# A nanobody against a nucleoid-associated protein

The surface covered by this nanobody, on a nucleoid-associated protein from Planctomycetota, joined a β-strand to a neighbouring helix rich in alanine. The strand offered backbone hydrogen bonds, the helix offered nonpolar patches, and acidic side chains lay around both. The binder met this surface mainly with its third complementarity-determining loop, CDR3.

Target sequence: MFKGLGNLGNIASMVGKLQEIPQKMQELNDQMRSERVSASSSCNHVEVVMNGIGEVQSVEIAPEILGVGGSEVVAPEDLQHAIRDATNAAGAAAKQLYASAISQLASDMDLNMPGVDGLLTSLTGGNG

Starting binder sequence: EVQLVESGGGLVQAGGSLRLFCAASGFSISDNDMAWLRQAPGKRREWVATIDTDGDTYYADSVKDRFTISRDNAKNTVSLQMNSLKPEDTAIYFCARVFTPRDPRGELQGYYWGQGTQVTVSS

A model of the two together, with the target as the first chain:
Amino acid sequence: MFKGLGNLGNIASMVGKLQEIPQKMQELNDQMRSERVSASSSCNHVEVVMNGIGEVQSVEIAPEILGVGGSEVVAPEDLQHAIRDATNAAGAAAKQLYASAISQLASDMDLNMPGVDGLLTSLTGGNG
Amino acid sequence: EVQLVESGGGLVQAGGSLRLFCAASGFSISDNDMAWLRQAPGKRREWVATIDTDGDTYYADSVKDRFTISRDNAKNTVSLQMNSLKPEDTAIYFCARVFTPRDPRGELQGYYWGQGTQVTVSS
């Protein structure tokens, strides 16, 4: 028998909260798409922007490192390295932002059931 | 939910003043360096100002002595007072939470930033 089943009103309230989860997750994901996180490499003037679900929104490369305007050109390997590092950093930040949003949603919905932490971790880790 | 919401933007005459506000939710700014960024039409996003957790402030040369960043940890808000505004200050202004990516060389810089608020300075 589950402990804490002493009040039908409490059980009904918890079931109502769980039935809201699909809608609340959709709202959270839509909101995360509007969030922006960026990381840049200052030495190579590369910036990567992602939204809160990890979709790349832009990659900006300063024209001077491509030789536009007579500036020095960086080696292809250095540019590739800067893009990879900025992308990975922005991706890590997006994952952290999403994980924080999931935790906030659980707190706002007052979800204190066994297994909720594992479910939230699965949702945040499942994108990995 | 984790959000940064900017407000206070608008149309202002050159030489005028404007105060931007940023409300943070879903995290505490007290443990975070906070910043303002801006992006003018057709330009790359640029850093404007940072206020660290100790309250020390740092500014881009283009805005030094005209802009003042401040924080209110109790209200979880950040502000940017902009004085002596110029047409080149026209941009979308973003409130940002600063993060330091894992980078042994310390060359990466990262931000979480909000939706932004439009500031237009007319001559």

All structures were computed, and every change in binding described here was predicted rather than measured. Residues are numbered sequentially along each chain, not by an antibody convention. Each design was made from, and compared with, the best one so far, called the incumbent, and its mutations were carried forward only if it did better.

## CDR3 across the helix and strand

Mutating binder aspartate 103 to threonine probably improved predicted binding, and this design became the incumbent. The aspartate had made no steady contact, whereas the threonine lightly brushed target Asp85 and Ala89. So small a contact suggests that the benefit may have come from removing a negative charge near the acidic side chain on the helix.

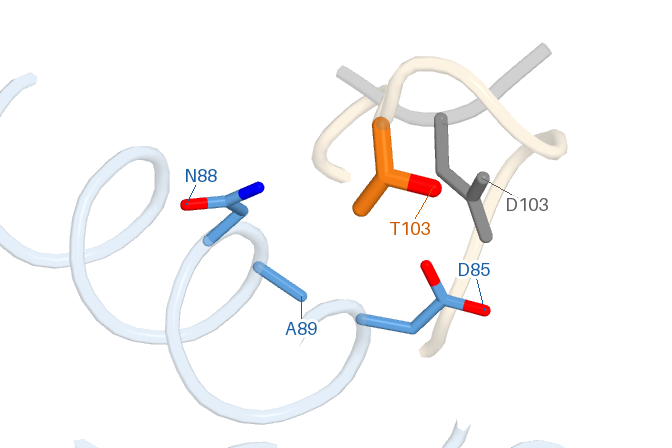
Binder aspartate 103 (gray) to threonine (orange), with target Asp85, Asn88 and Ala89 in blue and the old binder laid onto the new pose. Throughout, dashed lines are the polar contacts of just the one model drawn; the discussion ignores those that don't recur across predictions.

For binding to the target, glutamine 109 to methionine was predicted to be detrimental. Both residues only grazed target Ser38, Ala39 and Ser40, so the local contacts did not explain the result. Elsewhere, binder Arg105 lost its salt bridge to target Asp85, possibly a sign that the loop had shifted.

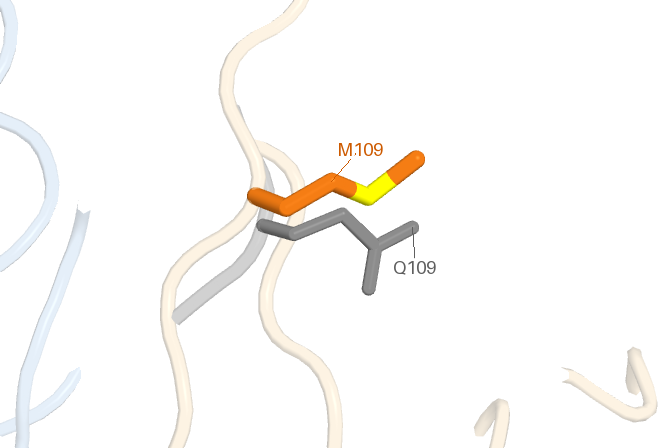
Binder glutamine 109 to methionine, with no target residue close enough to be drawn.

With tyrosine 112 changed to leucine, the complex was expected to form less readily. Leucine still lay against target Glu35, Val37 and Leu97, but the tyrosine's hydrogen bond to Glu35 was gone. This partly polar site apparently suited a broad ring bearing a hydroxyl better than a purely aliphatic group.

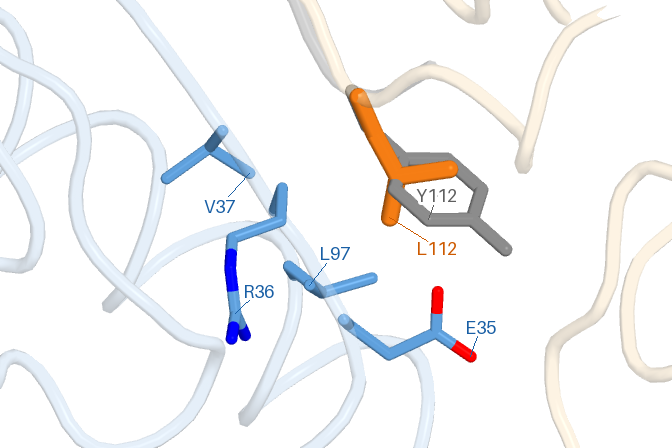
Binder tyrosine 112 to leucine, beside target Glu35, Arg36, Val37 and Leu97.

Threonine 100 to isoleucine, together with arginine 105 to glycine, probably impaired modelled binding. Neither residue at binder position 100 had a steady partner. Glycine gave up the salt bridge to target Asp85, while binder Val2 gained contact with target Leu97. A more flexible loop could have contributed, but the effects of the two mutations could not be separated.

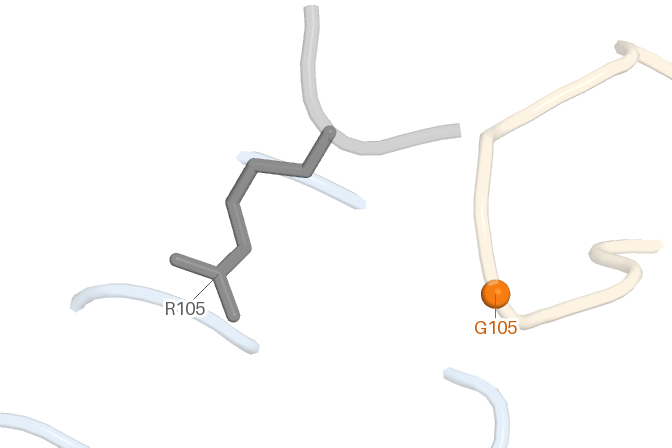
Binder arginine 105 to glycine, with the old binder laid onto the new pose and no target residue near enough to show.

The pairing of leucine 108 to isoleucine with tyrosine 111 to aspartate was strongly detrimental to predicted binding. Binder Leu108 had nestled among target Ser41, Ser42, Asp85 and Ala89, and the backbone of binder Tyr111 had hydrogen-bonded to that of target Ser38. The variant could not be placed reliably on the target. Aspartate is poorly suited to β-strands and may have disturbed the backbone pairing, although either mutation could have been responsible.

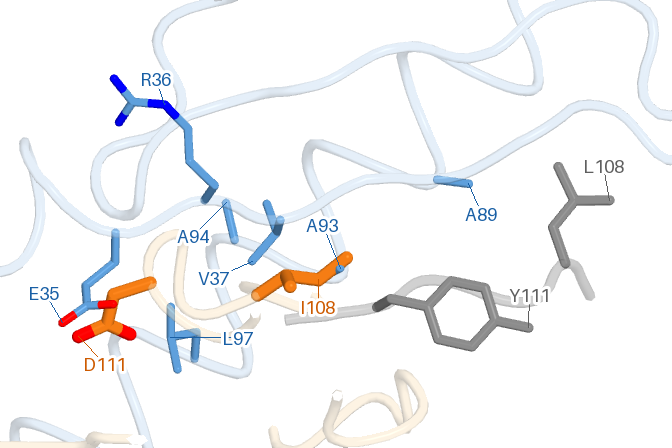
Binder leucine 108 to isoleucine and tyrosine 111 to aspartate, laid onto the earlier design's pose, with target residues including Glu35, Val37, Ala89 and Leu97.

When proline 101 was changed to glycine and tyrosine 112 to isoleucine, the complex was predicted to form less readily. The proline had rested on target Ala89 and Ala92, and the tyrosine had engaged target Glu35, Val37 and Leu97. The new arrangement was too uncertain for its contacts to be read. Loss of the proline's stiffness and loss of the aromatic ring were both plausible causes.

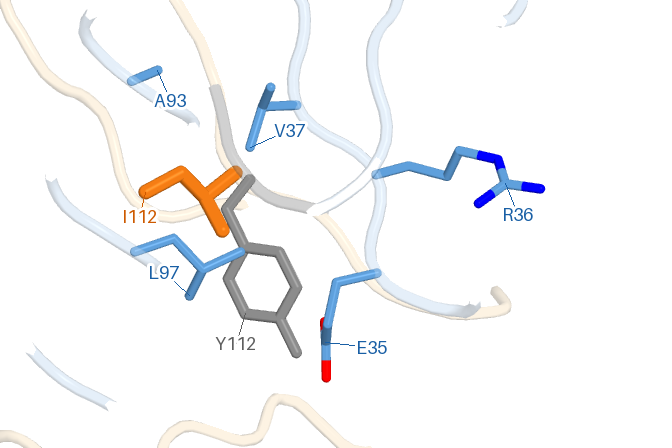
Binder tyrosine 112 to isoleucine, with target Glu35, Arg36, Val37, Ala93 and Leu97.

## CDR1 beside the helix

Phenylalanine 27 to leucine, in the binder's CDR1, probably weakened computed binding. The phenylalanine had just reached target Gln104, and leucine made no steady contact. That faint touch explained little, and the ring may instead have helped to support the binder's own loops.

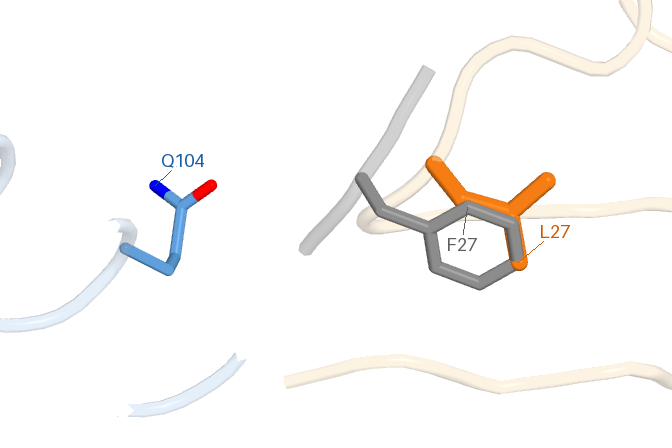
Binder phenylalanine 27 to leucine, near target Gln104.

## The middle of CDR3 and its approach to the strand

For binding to the target, glutamate 107 to proline was predicted to be beneficial, and it joined Thr103 in a new incumbent. Neither residue contacted the target steadily, so any explanation was indirect. Proline restricts the backbone and may have held the loop near its bound shape. The mutation also removed a negative charge from a loop facing an acidic surface.

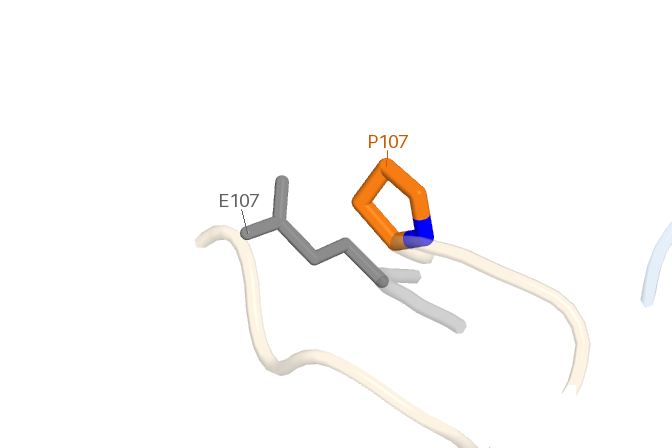
Binder glutamate 107 to proline, with no target residue within drawing range.

With leucine 108 changed to phenylalanine, the complex was expected to form far less readily. The ring kept the leucine's contacts with target Ser41, Asp85 and Ala89 and also reached Ser40 and Ser42. However, binder Thr103 parted from target Asp85, and binder Arg105 lost its hydrogen bond and packing with target His81. The larger side chain seemed to fit only at its neighbours' expense.

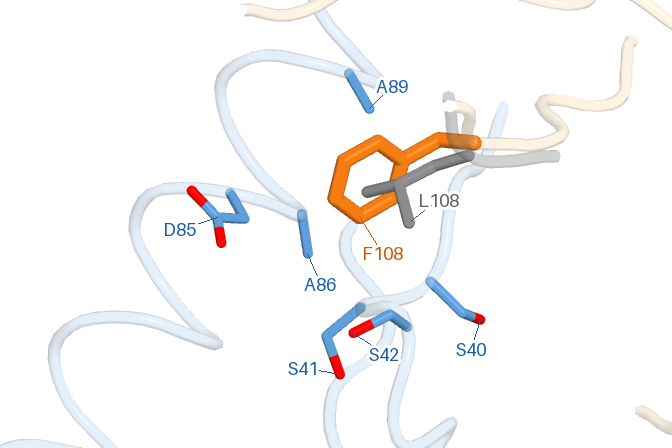
Binder leucine 108 to phenylalanine, among target Ser40, Ser41, Ser42, Asp85, Ala86 and Ala89.

Tyrosine 111 to lysine probably impaired predicted binding severely. The tyrosine had paired through its backbone with target Ser38, and the lysine variant had no dependable placement. Lysine has the same backbone groups, so that bond alone did not account for the loss. The aromatic side chain may have kept this segment in a shape fit for pairing.

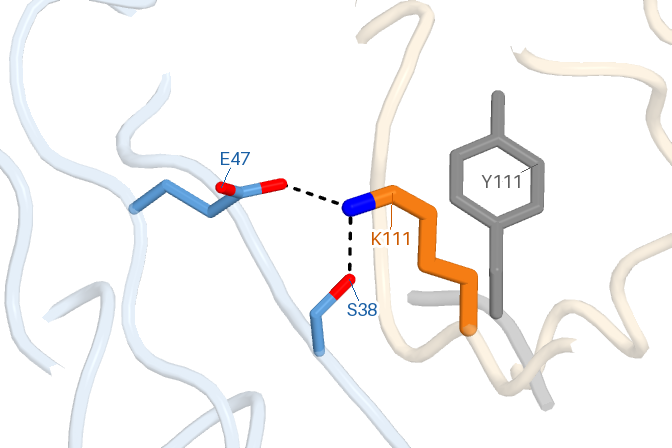
Binder tyrosine 111 to lysine, with target Ser38 and Glu47.

For modelled binding, arginine 105 to threonine was roughly neutral, and the incumbent stayed. The arginine had lain against target His81, hydrogen-bonded to it and formed a salt bridge with target Asp85, but it had also sat near the like charge of target Arg84. Threonine merely skimmed Arg84 and Asp85. Lost attraction and relieved repulsion may have cancelled.

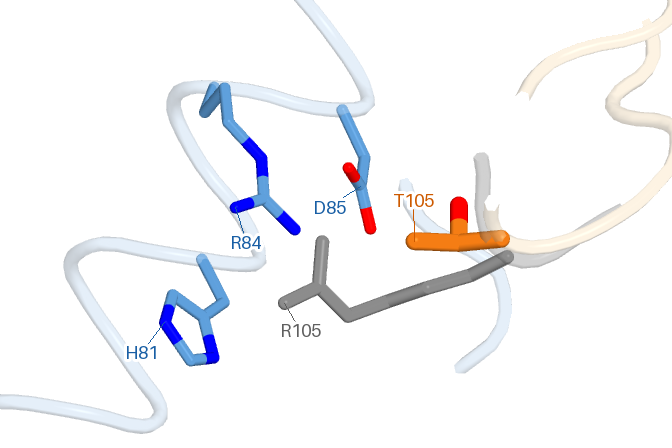
Binder arginine 105 to threonine, facing target His81, Arg84 and Asp85.

When threonine 103 was changed to proline, the complex was predicted to form much less readily. This position lost its contact with target Asp85, binder Pro101 left target Ala89, and even binder Val2 lost its hold on target Gln31 and Ala101. Such scattered losses suggested that proline imposed an unsuitable backbone shape here and shifted the binder.

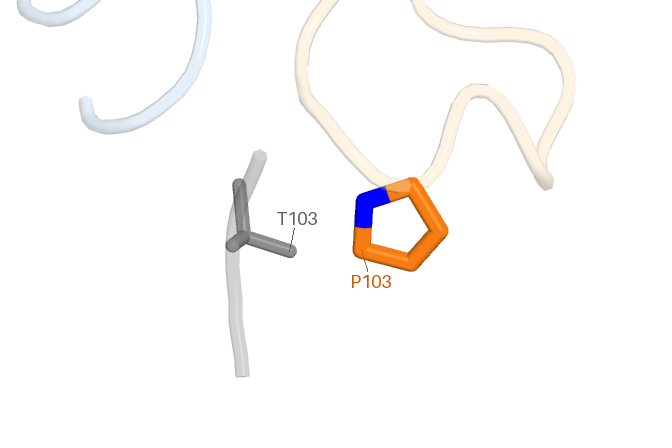
Binder threonine 103 to proline, with the old binder laid onto the new pose and no target residue close enough to appear.

Arginine 105 to serine, combined with leucine 108 to aspartate, probably caused a large loss of computed binding. The serine hydrogen-bonded to target Asp85, but the aspartate kept none of the leucine's packing. Binder Val2 also lost its bond to target Gln31, and binder Thr103 its contact with target Asp85. Since position 105 had tolerated threonine, the likelier cause was a carboxylate placed near the target's own, though this design did not isolate it.

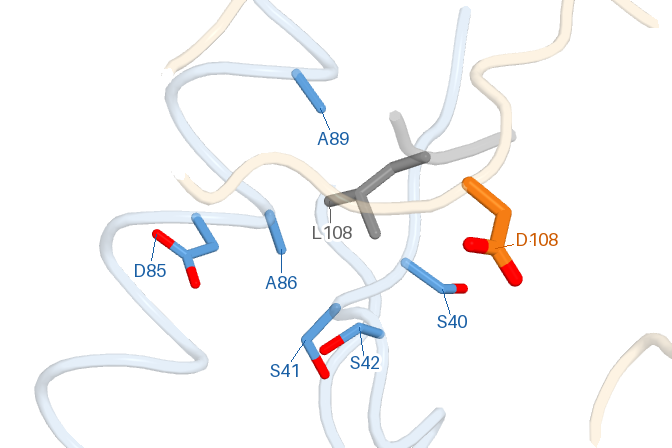
Binder leucine 108 to aspartate, with target Ser40, Ser41, Ser42, Asp85, Ala86 and Ala89.

For binding to the target, arginine 105 to histidine was predicted to be about neutral, and it was not kept. A hydrogen bond to target Asp85 replaced the salt bridge, and both the contacts with target His81 and the closeness of like charges at target Arg84 disappeared. Binder Thr103 also lost contact with target Asp85. Again, the arginine's interactions appeared to bring little net benefit.

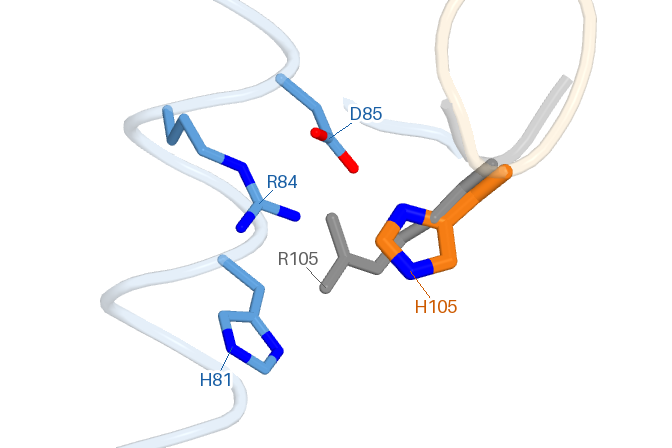
Binder arginine 105 to histidine, beside target His81, Arg84 and Asp85.

## CDR1 and the target-facing side of CDR3

With isoleucine 29 changed to valine and glycine 110 to alanine, the complex was expected to form more readily, and both mutations passed into the incumbent. Binder position 29 had no steady contact before or after. The glycine had only grazed target Ser38 and Ala39, whereas alanine settled against Ala39. On either side, binder Gln109 gained a backbone hydrogen bond with target Ser40, and binder Tyr111 closed onto target Ser38. Meanwhile, binder Glu1, Pro101 and Thr103 lost packing with target Gln31, Ala89 and Asp85, respectively. Tighter strand pairing was a reasonable explanation, but a contribution from the valine could not be excluded.

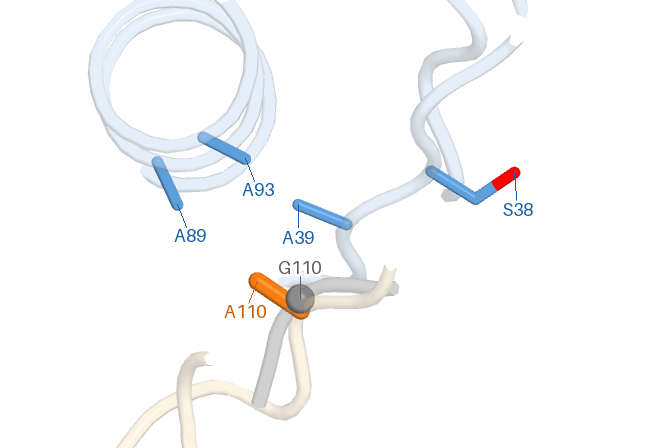
Binder glycine 110 to alanine, with target Ser38, Ala39, Ala89 and Ala93.

Leucine 108 to tryptophan probably impaired predicted binding greatly. Leucine had fitted among target Ser41, Ser42, Asp85 and Ala89, and no trustworthy arrangement emerged for its replacement. As with phenylalanine, the ring system was presumably too bulky for the site.

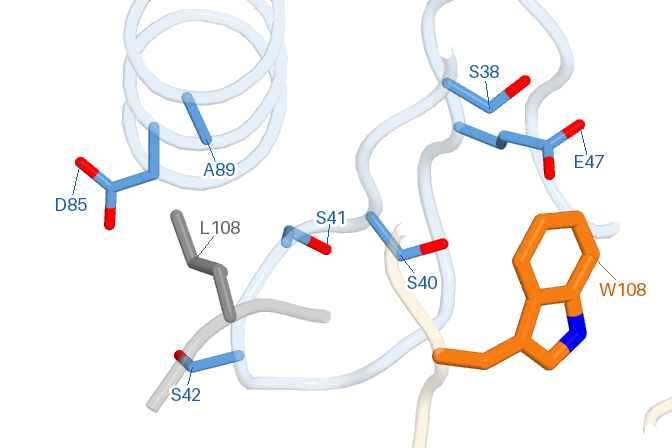
Binder leucine 108 to tryptophan, laid onto the earlier design's pose, with target residues including Ser41, Ser42, Asp85 and Ala89.

For computed binding, serine 28 to threonine together with proline 101 to leucine was about neutral, leaving the incumbent in place. Binder position 28 had no steady contact in either form. Unlike the incumbent's proline, the leucine reached target Ala89 and Ala92. Binder Thr103 and Arg105 also regained contacts on the helix. In exchange, binder Phe99 left target Leu97, binder Gln109 lost its backbone bond to target Ser40, and binder Tyr111 no longer packed against target Ser38. Gains on the helix seemed to be offset mainly along the strand.

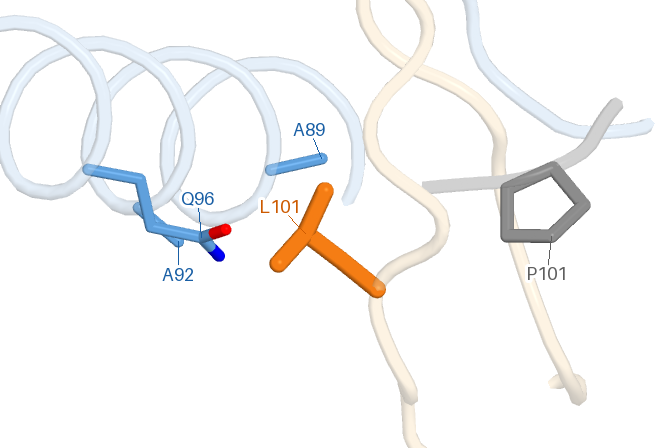
Binder proline 101 to leucine, with target Ala89, Ala92 and Gln96 and the old binder laid onto the new pose.

## The interface as a whole

The best design carried isoleucine 29 to valine, aspartate 103 to threonine, glutamate 107 to proline and glycine 110 to alanine. It ranked far above the start in predicted binding, and its interface was modelled with moderate confidence.

Final binder sequence: EVQLVESGGGLVQAGGSLRLFCAASGFSVSDNDMAWLRQAPGKRREWVATIDTDGDTYYADSVKDRFTISRDNAKNTVSLQMNSLKPEDTAIYFCARVFTPRTPRGPLQAYYWGQGTQVTVSS

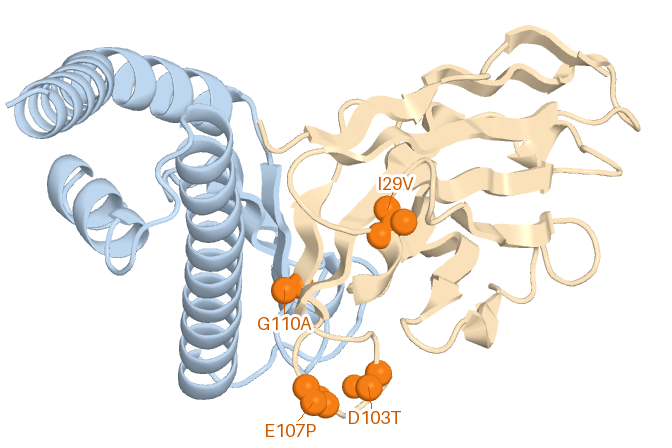
The whole final complex, with the target pale blue, the binder pale orange and the side chains that differ from the start as orange spheres.

The predictions favored a binder that paired its backbone with the target strand, through binder Gln109, Tyr111 and Trp113 opposite target Ser40, Ser38 and Arg36. Binder Phe99 and Val2 covered the helix, and binder Arg45 formed a salt bridge with target Glu47. The clearest side-chain preferences in the binder were a medium-sized, nonpolar leucine at 108 and tyrosines at 111 and 112, which combined packing with hydrogen bonds to target Glu47 and Glu35, respectively.

Around this core, the predictions favored binder Phe27, Thr103, Pro107 and Gln109, along with Ala110 in company with Val29, while position 105 accepted arginine, threonine or histidine. They argued against aromatic bulk at 108, lysine at 111, leucine at 112 and proline or aspartate at 103. Aspartate at 108 or 111 also appeared best avoided, although each was seen only alongside another mutation.